Biochemist: The target is a DUF6894 domain-containing protein from Alphaproteobacteria: MPHYHLNIYNGHGDTPDAEGRDFPDQAAAHEQAIAGIRSMLSEEALTGAIDLCGRIEIVADDGAIVAVVPFSDAVAIRSPHPPA

The starting antibody Fv is: VH: EVQLVESGGGLVQPGGSLRLSCATSGYLSDDYKIHWVRQAPGKGLEWVASIYPKNEYTNYNQRFKGRFTISLDKSKRTAYLQMNSLRAEDTAVYYCASSKTTTFDYWGQGTLVTVSS VL: DIQMTQSPSSLSASVGDRVTITCRASQSPNEYSALVVHWYQQKPGKAPKVLISYNSDLESGVPSRFSGSGSGTDFTLTISSLQPEDFATYYCQHLLVNVVTFGQGTKVEIK

Predicted complex (target, then binder):
């Protein structure tokens, strides 16, 4: 099972996943990244804001960045009539 | 505060060898990868190789086919590029650069390698 | 491997012009990753300097006339009103799975 670290980068700093965990495959790690982003955005929304400036980077033990998952990939945002 | 300083460039004959050095100073966590990037006169940027200090894993641009070897001396905080079997097309400025993730955040001034015609 | 192709290779422009440079990837990395592109400025005799990271994030100290956009395989660097100090060569760059690819560069010259 591949071992991946799901590192969070946003406008407020970096949150490394020091331990990582085993996943069945890259698709499973991607699913977890999406779920993690949605969880973070949901909690942020409770305080009155959503900031899509950020990403999760999925990194193997050898330091290879195998995927970049922007926060905007985890949700669909539908804006009311164009703001400007 | 982070600085990368290349040295070891110069004039060399075709078929010769040269070792470049990249000394790092200031704080640079071991999550930063060190890269060599070259630029032939009037040409674009070409990535050569990288090393990850945490585990010393290396990666290479396939175009160099084992002629170039990147290495690291952690005690001196210095990366090296060993270049063998040099050819005229290897004439370039060689930059040392570092990346934490996918962006090249810090660059040295470059060192010129000239392989004589 | 992903190739990055810039367009145009060179352009001549006047101070005050709006300049647009594009970078196109030969393919998407895979269905589990977005492609992200970084933009660099290089002046003669100097090392490159990062301007825009992660498609659209303006680096600290970079003037607001620079902007980046794009997604999928098509990315754009825009200079809204060209200044004398902006005459330089611009590169796009991608890194994934420890493989680094630069575009071939776009030289912006004074008309």
């Amino acid at each position: 099972m591949p071992h991946y670290h799901l590192n969070i980068y946003n406008g407020h700093g970096d949150t490394p996943d020091a331990e990582g965990r085993d996943f069945p495959d890259q698709a499973a790690a991607h699913e977890q990244a999406i779920a993690g982003i949605r969880s973070m955005l949901s909690e942020e929304a409770l305080t009155g804001a959503i900031d899509l400036c950020g990403r999760i980077e999925i990194v193997a033990d050898d330091g290879a960045i195998v995927a970049v998952v922007p926060f905007s990939d985890a949700v669909a945002i539908r804006s009311p009539h164009p703001p400007a | 505060e982070v600085q990368l300083v290349e040295s070891g460039g110069g004039l060399v004959q075709p078929g010769g060898s040269l070792r470049l050095s990249c000394a790092t100073s200031g704080y640079l966590s071991d999550d930063y990868k060190i890269h060599w990037v070259r630029q032939a006169p009037g040409k674009g940027l070409e990535w050569v190789a990288s090393i990850y200090p945490k585990n010393e894993y290396t990666n290479y641009n396939q175009r160099f086919k084992g002629r170039f070897t990147i290495s690291l001396d952690k005690s001196k905080r210095t990366a090296y590029l060993q270049m063998n079997s040099l050819r005229a097309e290897d004439t370039a400025v060689y930059y040392c650069a570092s990346s934490k993730t996918t962006t090249f955040d810090y660059w040295g001034q470059g060192t010129l390698v000239t392989v004589s015609s | 491997d992903i190739q990055m192709t810039q367009s145009p290779s060179s352009l001549s422009a006047s101070v005050g012009d709006r300049v647009t440079i594009t970078c196109r990837a030969s393919q998407s990395p895979n269905e589990y990753s977005a492609l992200v592109v970084h933009w660099y400025q290089q002046k003669p005799g100097k090392a490159p300097k990062v301007l825009i990271s992660y498609n659209s994030d303006l680096e600290s100290g970079v003037p607001s006339r620079f902007s980046g956009s794009g997604s999928g395989t098509d990315f754009t660097l825009t200079i809204s009103s060209l200044q004398p100090e902006d005459f330089a060569t611009y590169y796009c760059q991608h890194l994934l799975v420890n493989v680094v690819t630069f575009g071939q560069g776009t030289k912006v010259e004074i008309k």

Where is the site?

Structural biologist: It centers on the loop from Asp61 to Ile65 and the following strand, Val66 to Pro70, with Tyr9, Asp14, Arg55, Glu57 and a helix bearing Gln26 alongside. H: and L: mark the antibody's heavy and light chains, each numbered sequentially; unprefixed residues are the target's. Every structure and outcome here is computed, not measured.

Biochemist: The first candidate has histidine in place of H:Tyr57, which packs on Asp62; tyrosine for H:Thr103, which has no steady contact; and aspartate for L:Val97, backbone-bonded to Ile65. Is it a better predicted binder?

Structural biologist: Yes, and it becomes the reference. H:His57 still meets Asp62, H:Tyr103 stays clear, and L:Asp97 keeps the backbone bond while adding packing on Val66. That may help, but no mutation is isolated.

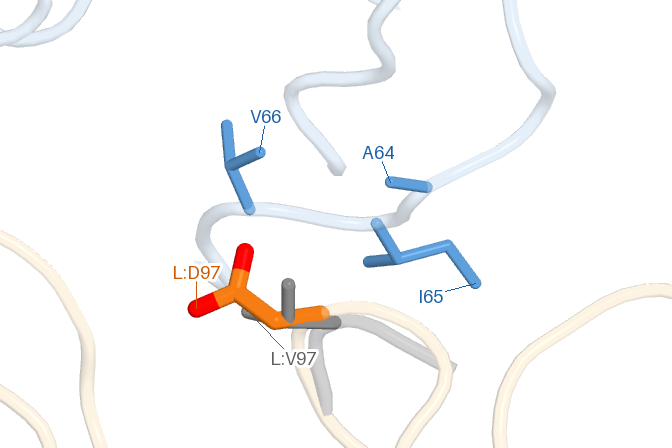
Aspartate replaces L:Val97 near Ala64, Ile65 and Val66, with the old side chain gray, the new orange and the target blue. The close-ups each come from a single predicted structure, whose polar contacts are dashed; the description keeps to bonds found in a majority of the models.

Biochemist: Should I prioritize glycine in place of noncontacting H:Asp31, phenylalanine for H:Tyr52, against Asp62 and Gly63, and arginine for H:Thr102, against Ile65?

Structural biologist: No, predicted binding falls steeply, and no reliable pose emerges. A long, charged arginine may suit hydrophobic Ile65 poorly.

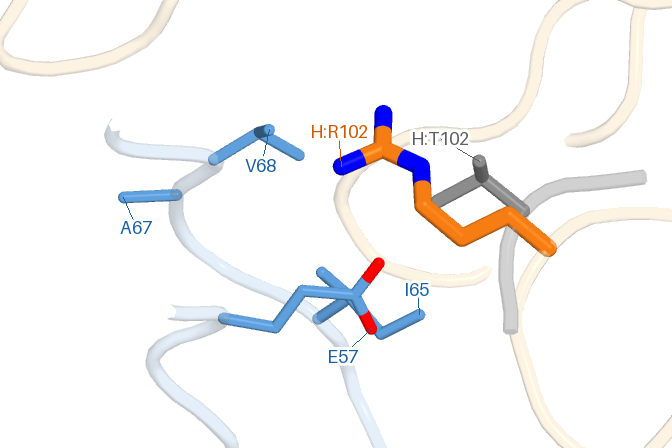
Arginine replaces H:Thr102 near Glu57, Ile65 and Val68.

Biochemist: Is predicted binding lost with methionine in place of H:Thr101, valine for L:Leu96 and tryptophan for L:Asp97? The originals touch Tyr9 and Glu57, Ile65 through Ala67, and Ile65 and Val66, respectively.

Structural biologist: Yes, it declines sharply. The pose is too uncertain to read, though crowding by the larger side chains is conceivable.

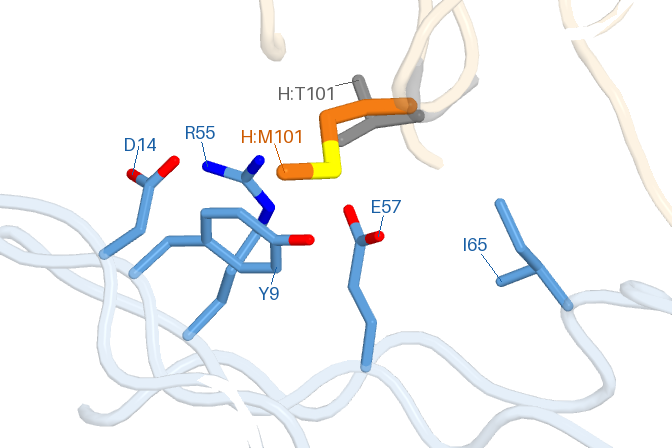
Methionine replaces H:Thr101 near Tyr9 and Glu57, overlaid on the reference pose.

Biochemist: What do leucine in place of H:Pro53 and methionine for L:Leu35 do? Neither original steadily touches the target.

Structural biologist: They strengthen predicted binding, giving a new reference. Neither makes contact, but L:Asn30 now hydrogen-bonds to Gln26 and the Val66 backbone. I suspect an indirect adjustment of the loops.

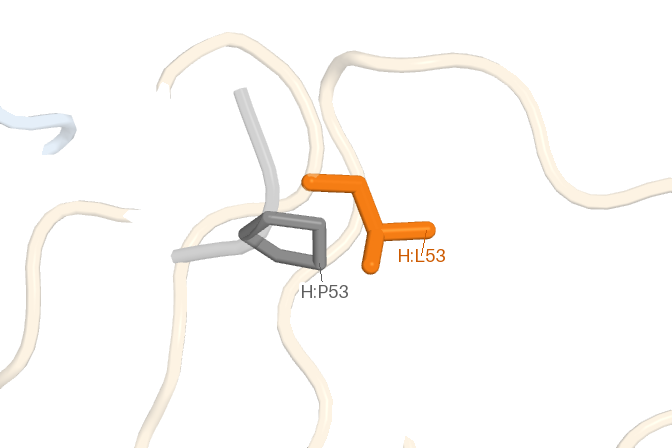
Leucine replaces H:Pro53, with no target residue near enough to draw.

Biochemist: Does isoleucine in place of L:Val36, on Val68, with glutamate for L:Leu96, on Ile65 through Ala67, make a better binder?

Structural biologist: No, it's predicted to be about the same, so the reference stands. L:Ile36 still packs on Val68. L:Glu96 loses contact, but L:Leu95 moves against Ile65, perhaps compensating.

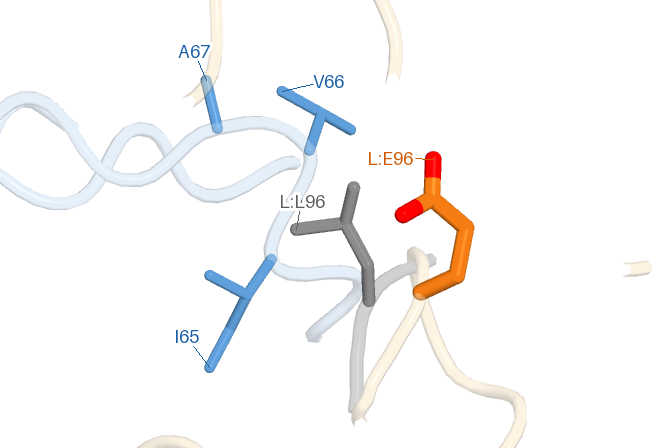
Glutamate replaces L:Leu96 near Ile65, Val66 and Ala67.

Biochemist: Should I prioritize valine in place of L:Ser33 and isoleucine for L:Ala34? The originals pack on Ala67 and Pro70, respectively, and both hydrogen-bond to the Val68 backbone.

Structural biologist: No, expected binding drops heavily. That packing survives, but the bonds to Val68 vanish, as do those of L:Asn30, despite new ones to His30 and Asp62 elsewhere. Valine lacks serine's hydroxyl, and branched side chains may push this loop off the strand.

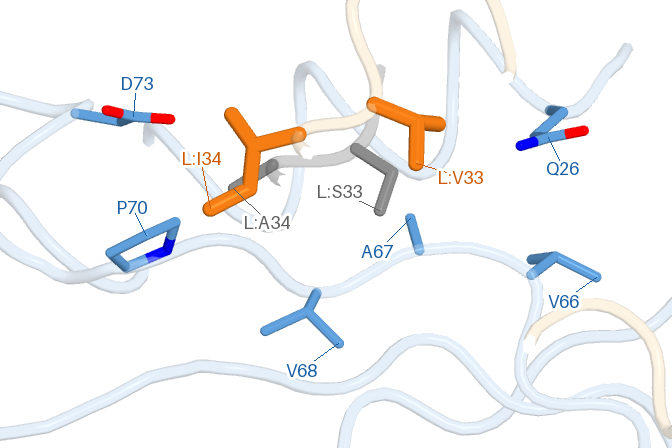
Valine and isoleucine replace L:Ser33 and L:Ala34 beside Ala67, Val68 and Pro70.

Biochemist: Is binding lost with phenylalanine in place of H:Tyr52, on Asp62 and Gly63, and tyrosine back for H:His57, on Asp62?

Structural biologist: No, it's predicted to be preserved, and the reference stays. Both rings keep those contacts, suggesting that the H:Tyr52 hydroxyl is dispensable and either ring serves at H:57.

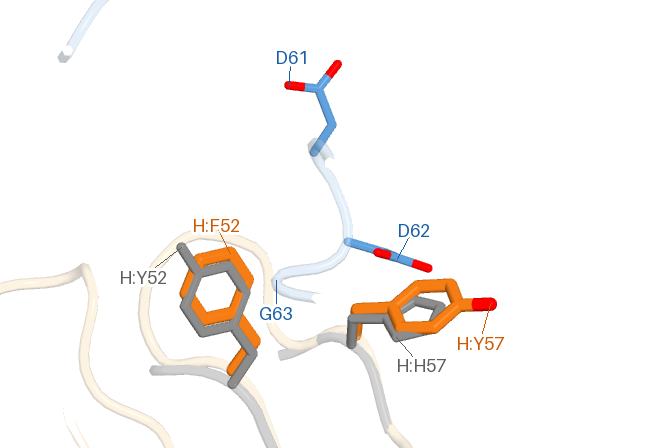
Phenylalanine and tyrosine replace H:Tyr52 and H:His57 beside Asp62 and Gly63.

Biochemist: What does methionine in place of that same H:Tyr52 do, alongside valine for L:Ser33, the partner of Ala67 and Val68?

Structural biologist: It greatly weakens predicted binding, leaving no trustworthy pose. Losing the flat ring, the serine hydroxyl or both could be responsible.

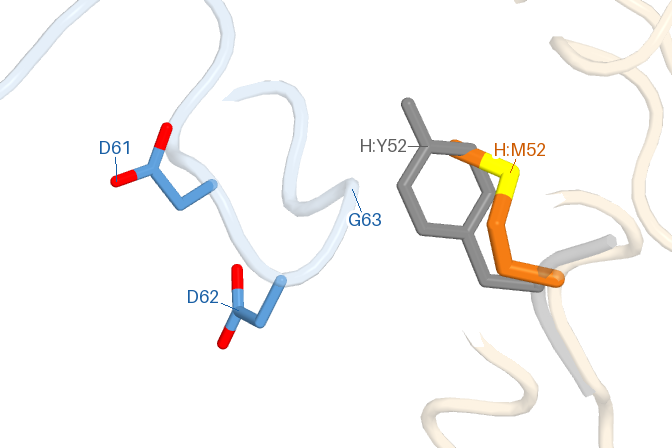
Methionine replaces H:Tyr52 near Asp62 and Gly63, overlaid on the reference pose.

Biochemist: Does valine in place of H:Thr101, on Tyr9 and Glu57, with glutamate for L:Asp97, backbone-bonded to Ile65, make a better binder?

Structural biologist: No, a worse one in the prediction. Those contacts persist and L:Glu97 adds packing on Val66, so contacts don't explain it. Threonine's polarity may suit the Glu57 neighborhood better.

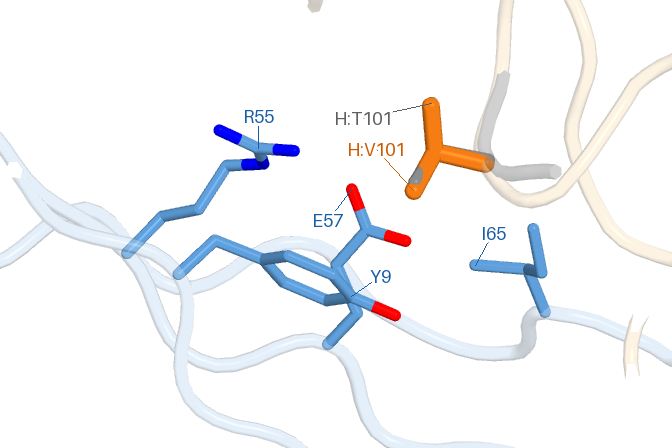
Valine replaces H:Thr101 near Tyr9, Arg55 and Glu57.

Biochemist: Should I prioritize serine in place of H:Asn55, histidine for L:Tyr54 and phenylalanine for L:Leu96? Currently H:Asn55 hydrogen-bonds to the Asp61 backbone, L:Tyr54 to Arg55 and Glu57, and L:Leu96 covers Ile65 through Ala67.

Structural biologist: No, modelled binding falls. H:Ser55 only grazes the loop, L:His54 holds Arg55 but loses Glu57, and L:Phe96 retains only Val66. L:Asn30 also lets go. The shorter polar side chains probably lack reach.

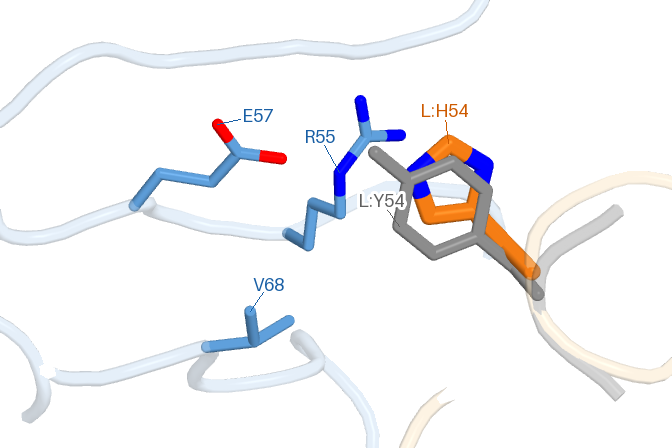
Histidine replaces L:Tyr54 near Arg55, Glu57 and Val68.

Biochemist: Is binding lost with tyrosine in place of L:Leu96, on that same stretch, and glutamate for L:Asn98, on Ala64?

Structural biologist: Yes, a large decline is predicted. L:Tyr96 makes no steady contact, L:Glu98 brings negative charge near Asp62, and L:Asp97 loses its backbone bond. Since losing the L:Leu96 contacts was tolerated earlier, repulsion and the broken bond seem likelier causes.

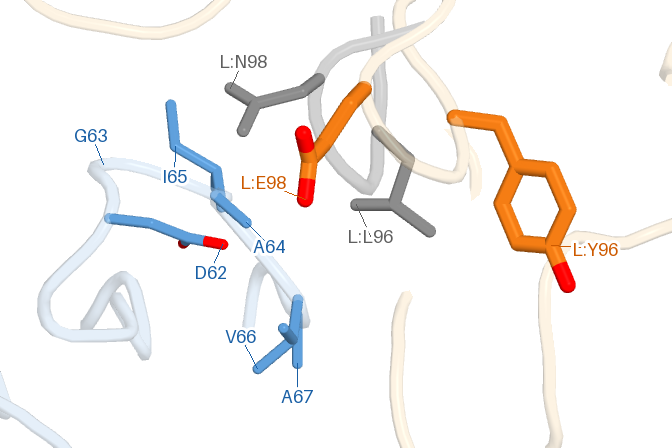
Tyrosine and glutamate replace L:Leu96 and L:Asn98 along Asp62 through Ala67.

Biochemist: What about leucine in place of H:Thr101, on Tyr9 and Glu57; threonine for L:Asn30, bonded to Gln26 and Val66; and tryptophan for L:Val36, on Val68?

Structural biologist: They weaken predicted binding severely. H:Leu101 loses Glu57, and L:Thr30 merely brushes Gln26. L:Trp36 extends to Pro70, but extra packing apparently cannot replace the polar contacts.

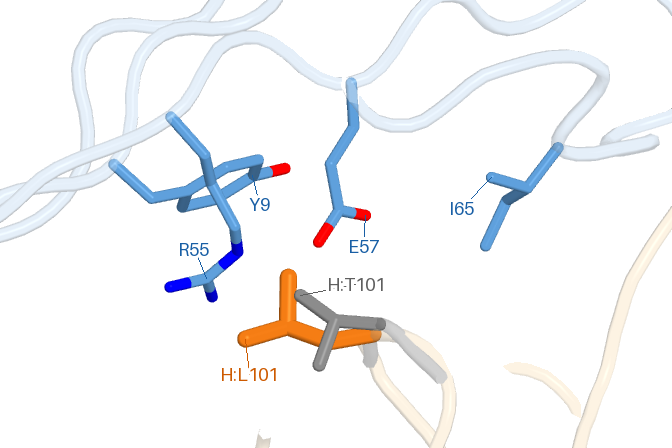
Leucine replaces H:Thr101 near Tyr9, Arg55 and Glu57.

Biochemist: Do leucine in place of H:Thr102, on Ile65; isoleucine for L:Ser33, on Ala67 and Val68; and phenylalanine for L:Val36, on Val68, make a better binder?

Structural biologist: No, a far worse one computationally. H:Leu102 gains Val68 and L:Phe36 gains Pro70, but the hydrogen bonds from L:30, L:33 and L:34 disappear. Added bulk may pry the loop from the strand.

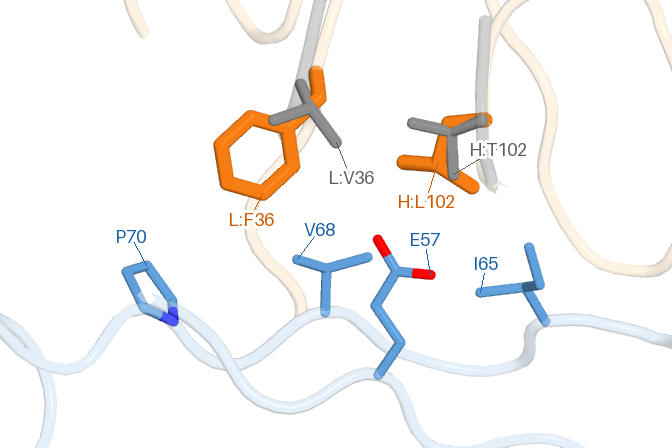
Leucine and phenylalanine replace H:Thr102 and L:Val36 near Ile65, Val68 and Pro70.

Biochemist: Should I prioritize tyrosine in place of H:Asn55, bonded to the Asp61 backbone, with threonine for L:Val36, on Val68?

Structural biologist: No, predicted binding falls. H:Tyr55 scarcely meets Asp61, while L:Thr36 still packs on Val68. Serine also lost that bond, so asparagine's amide may fit best, though threonine's polarity could contribute.

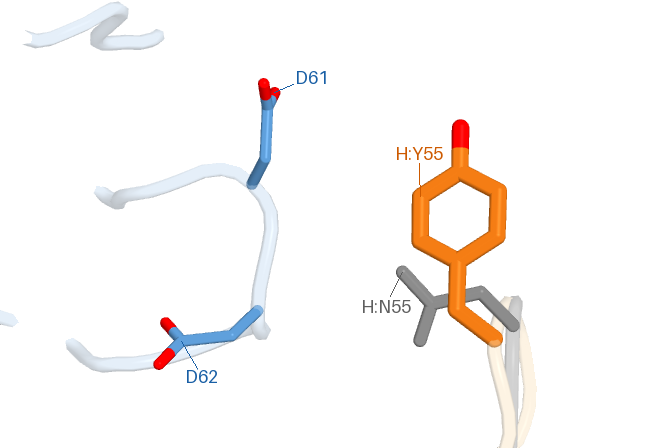
Tyrosine replaces H:Asn55 near Asp61 and Asp62.

Biochemist: Is binding lost with leucine in place of H:Thr101, on Tyr9 and Glu57, and glycine for L:Ser33, on Ala67 and Val68?

Structural biologist: Yes, the predicted decline is large. H:Leu101 again loses Glu57, L:Gly33 only skims the target, and L:Asn30 releases Gln26. Glycine adds no bulk, so serine's hydroxyl itself probably matters.

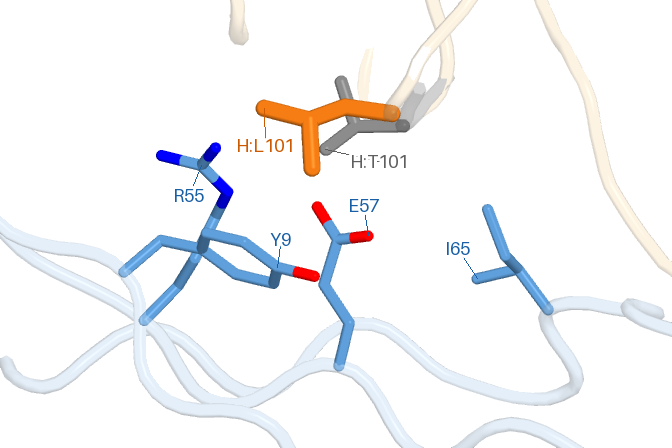
Leucine replaces H:Thr101 beside Tyr9, Glu57 and Ile65.

Biochemist: Which design is best overall?

Structural biologist: The fourth candidate, carrying H:Leu53, H:His57, H:Tyr103, L:Met35 and L:Asp97. It is predicted to bind far better than the start, with a confidently modelled interface: VH: EVQLVESGGGLVQPGGSLRLSCATSGYLSDDYKIHWVRQAPGKGLEWVASIYLKNEHTNYNQRFKGRFTISLDKSKRTAYLQMNSLRAEDTAVYYCASSKTTYFDYWGQGTLVTVSS VL: DIQMTQSPSSLSASVGDRVTITCRASQSPNEYSAMVVHWYQQKPGKAPKVLISYNSDLESGVPSRFSGSGSGTDFTLTISSLQPEDFATYYCQHLLDNVVTFGQGTKVEIK

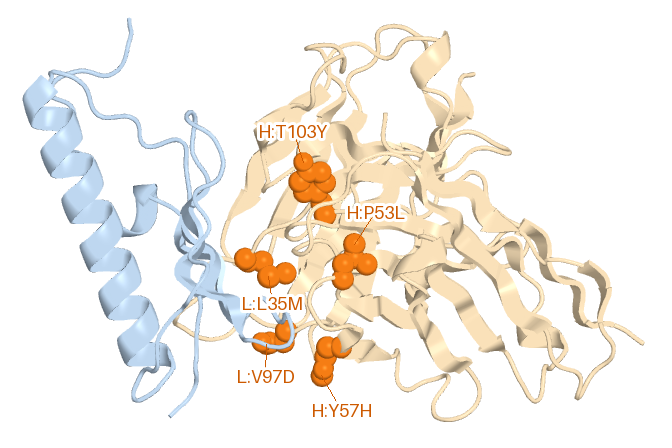
The final complex shows the target in pale blue, the antibody in pale orange and the mutated side chains as orange spheres.

Biochemist: What does this target want from a binder?

Structural biologist: The predictions favor hydrogen bonding along its exposed backbone: L:Asn30 to Val66, L:Ser33 and small L:Ala34 to Val68, the L:97 backbone to Ile65, and H:Asn55 to Asp61. They favor an aromatic ring at H:52, tyrosine at L:54, compact threonines at H:101 and H:102, and valine or isoleucine at L:36. H:Lys33 on Gly63, L:Tyr32 on the helix and the salt bridge from H:Lys100 to Asp14 also contribute contacts, but go untested.

They disfavor bulk against the strand, negative charge at L:98, and trading polar contacts for hydrophobic packing. Because mutations always come in groups, each single-position preference remains an inference.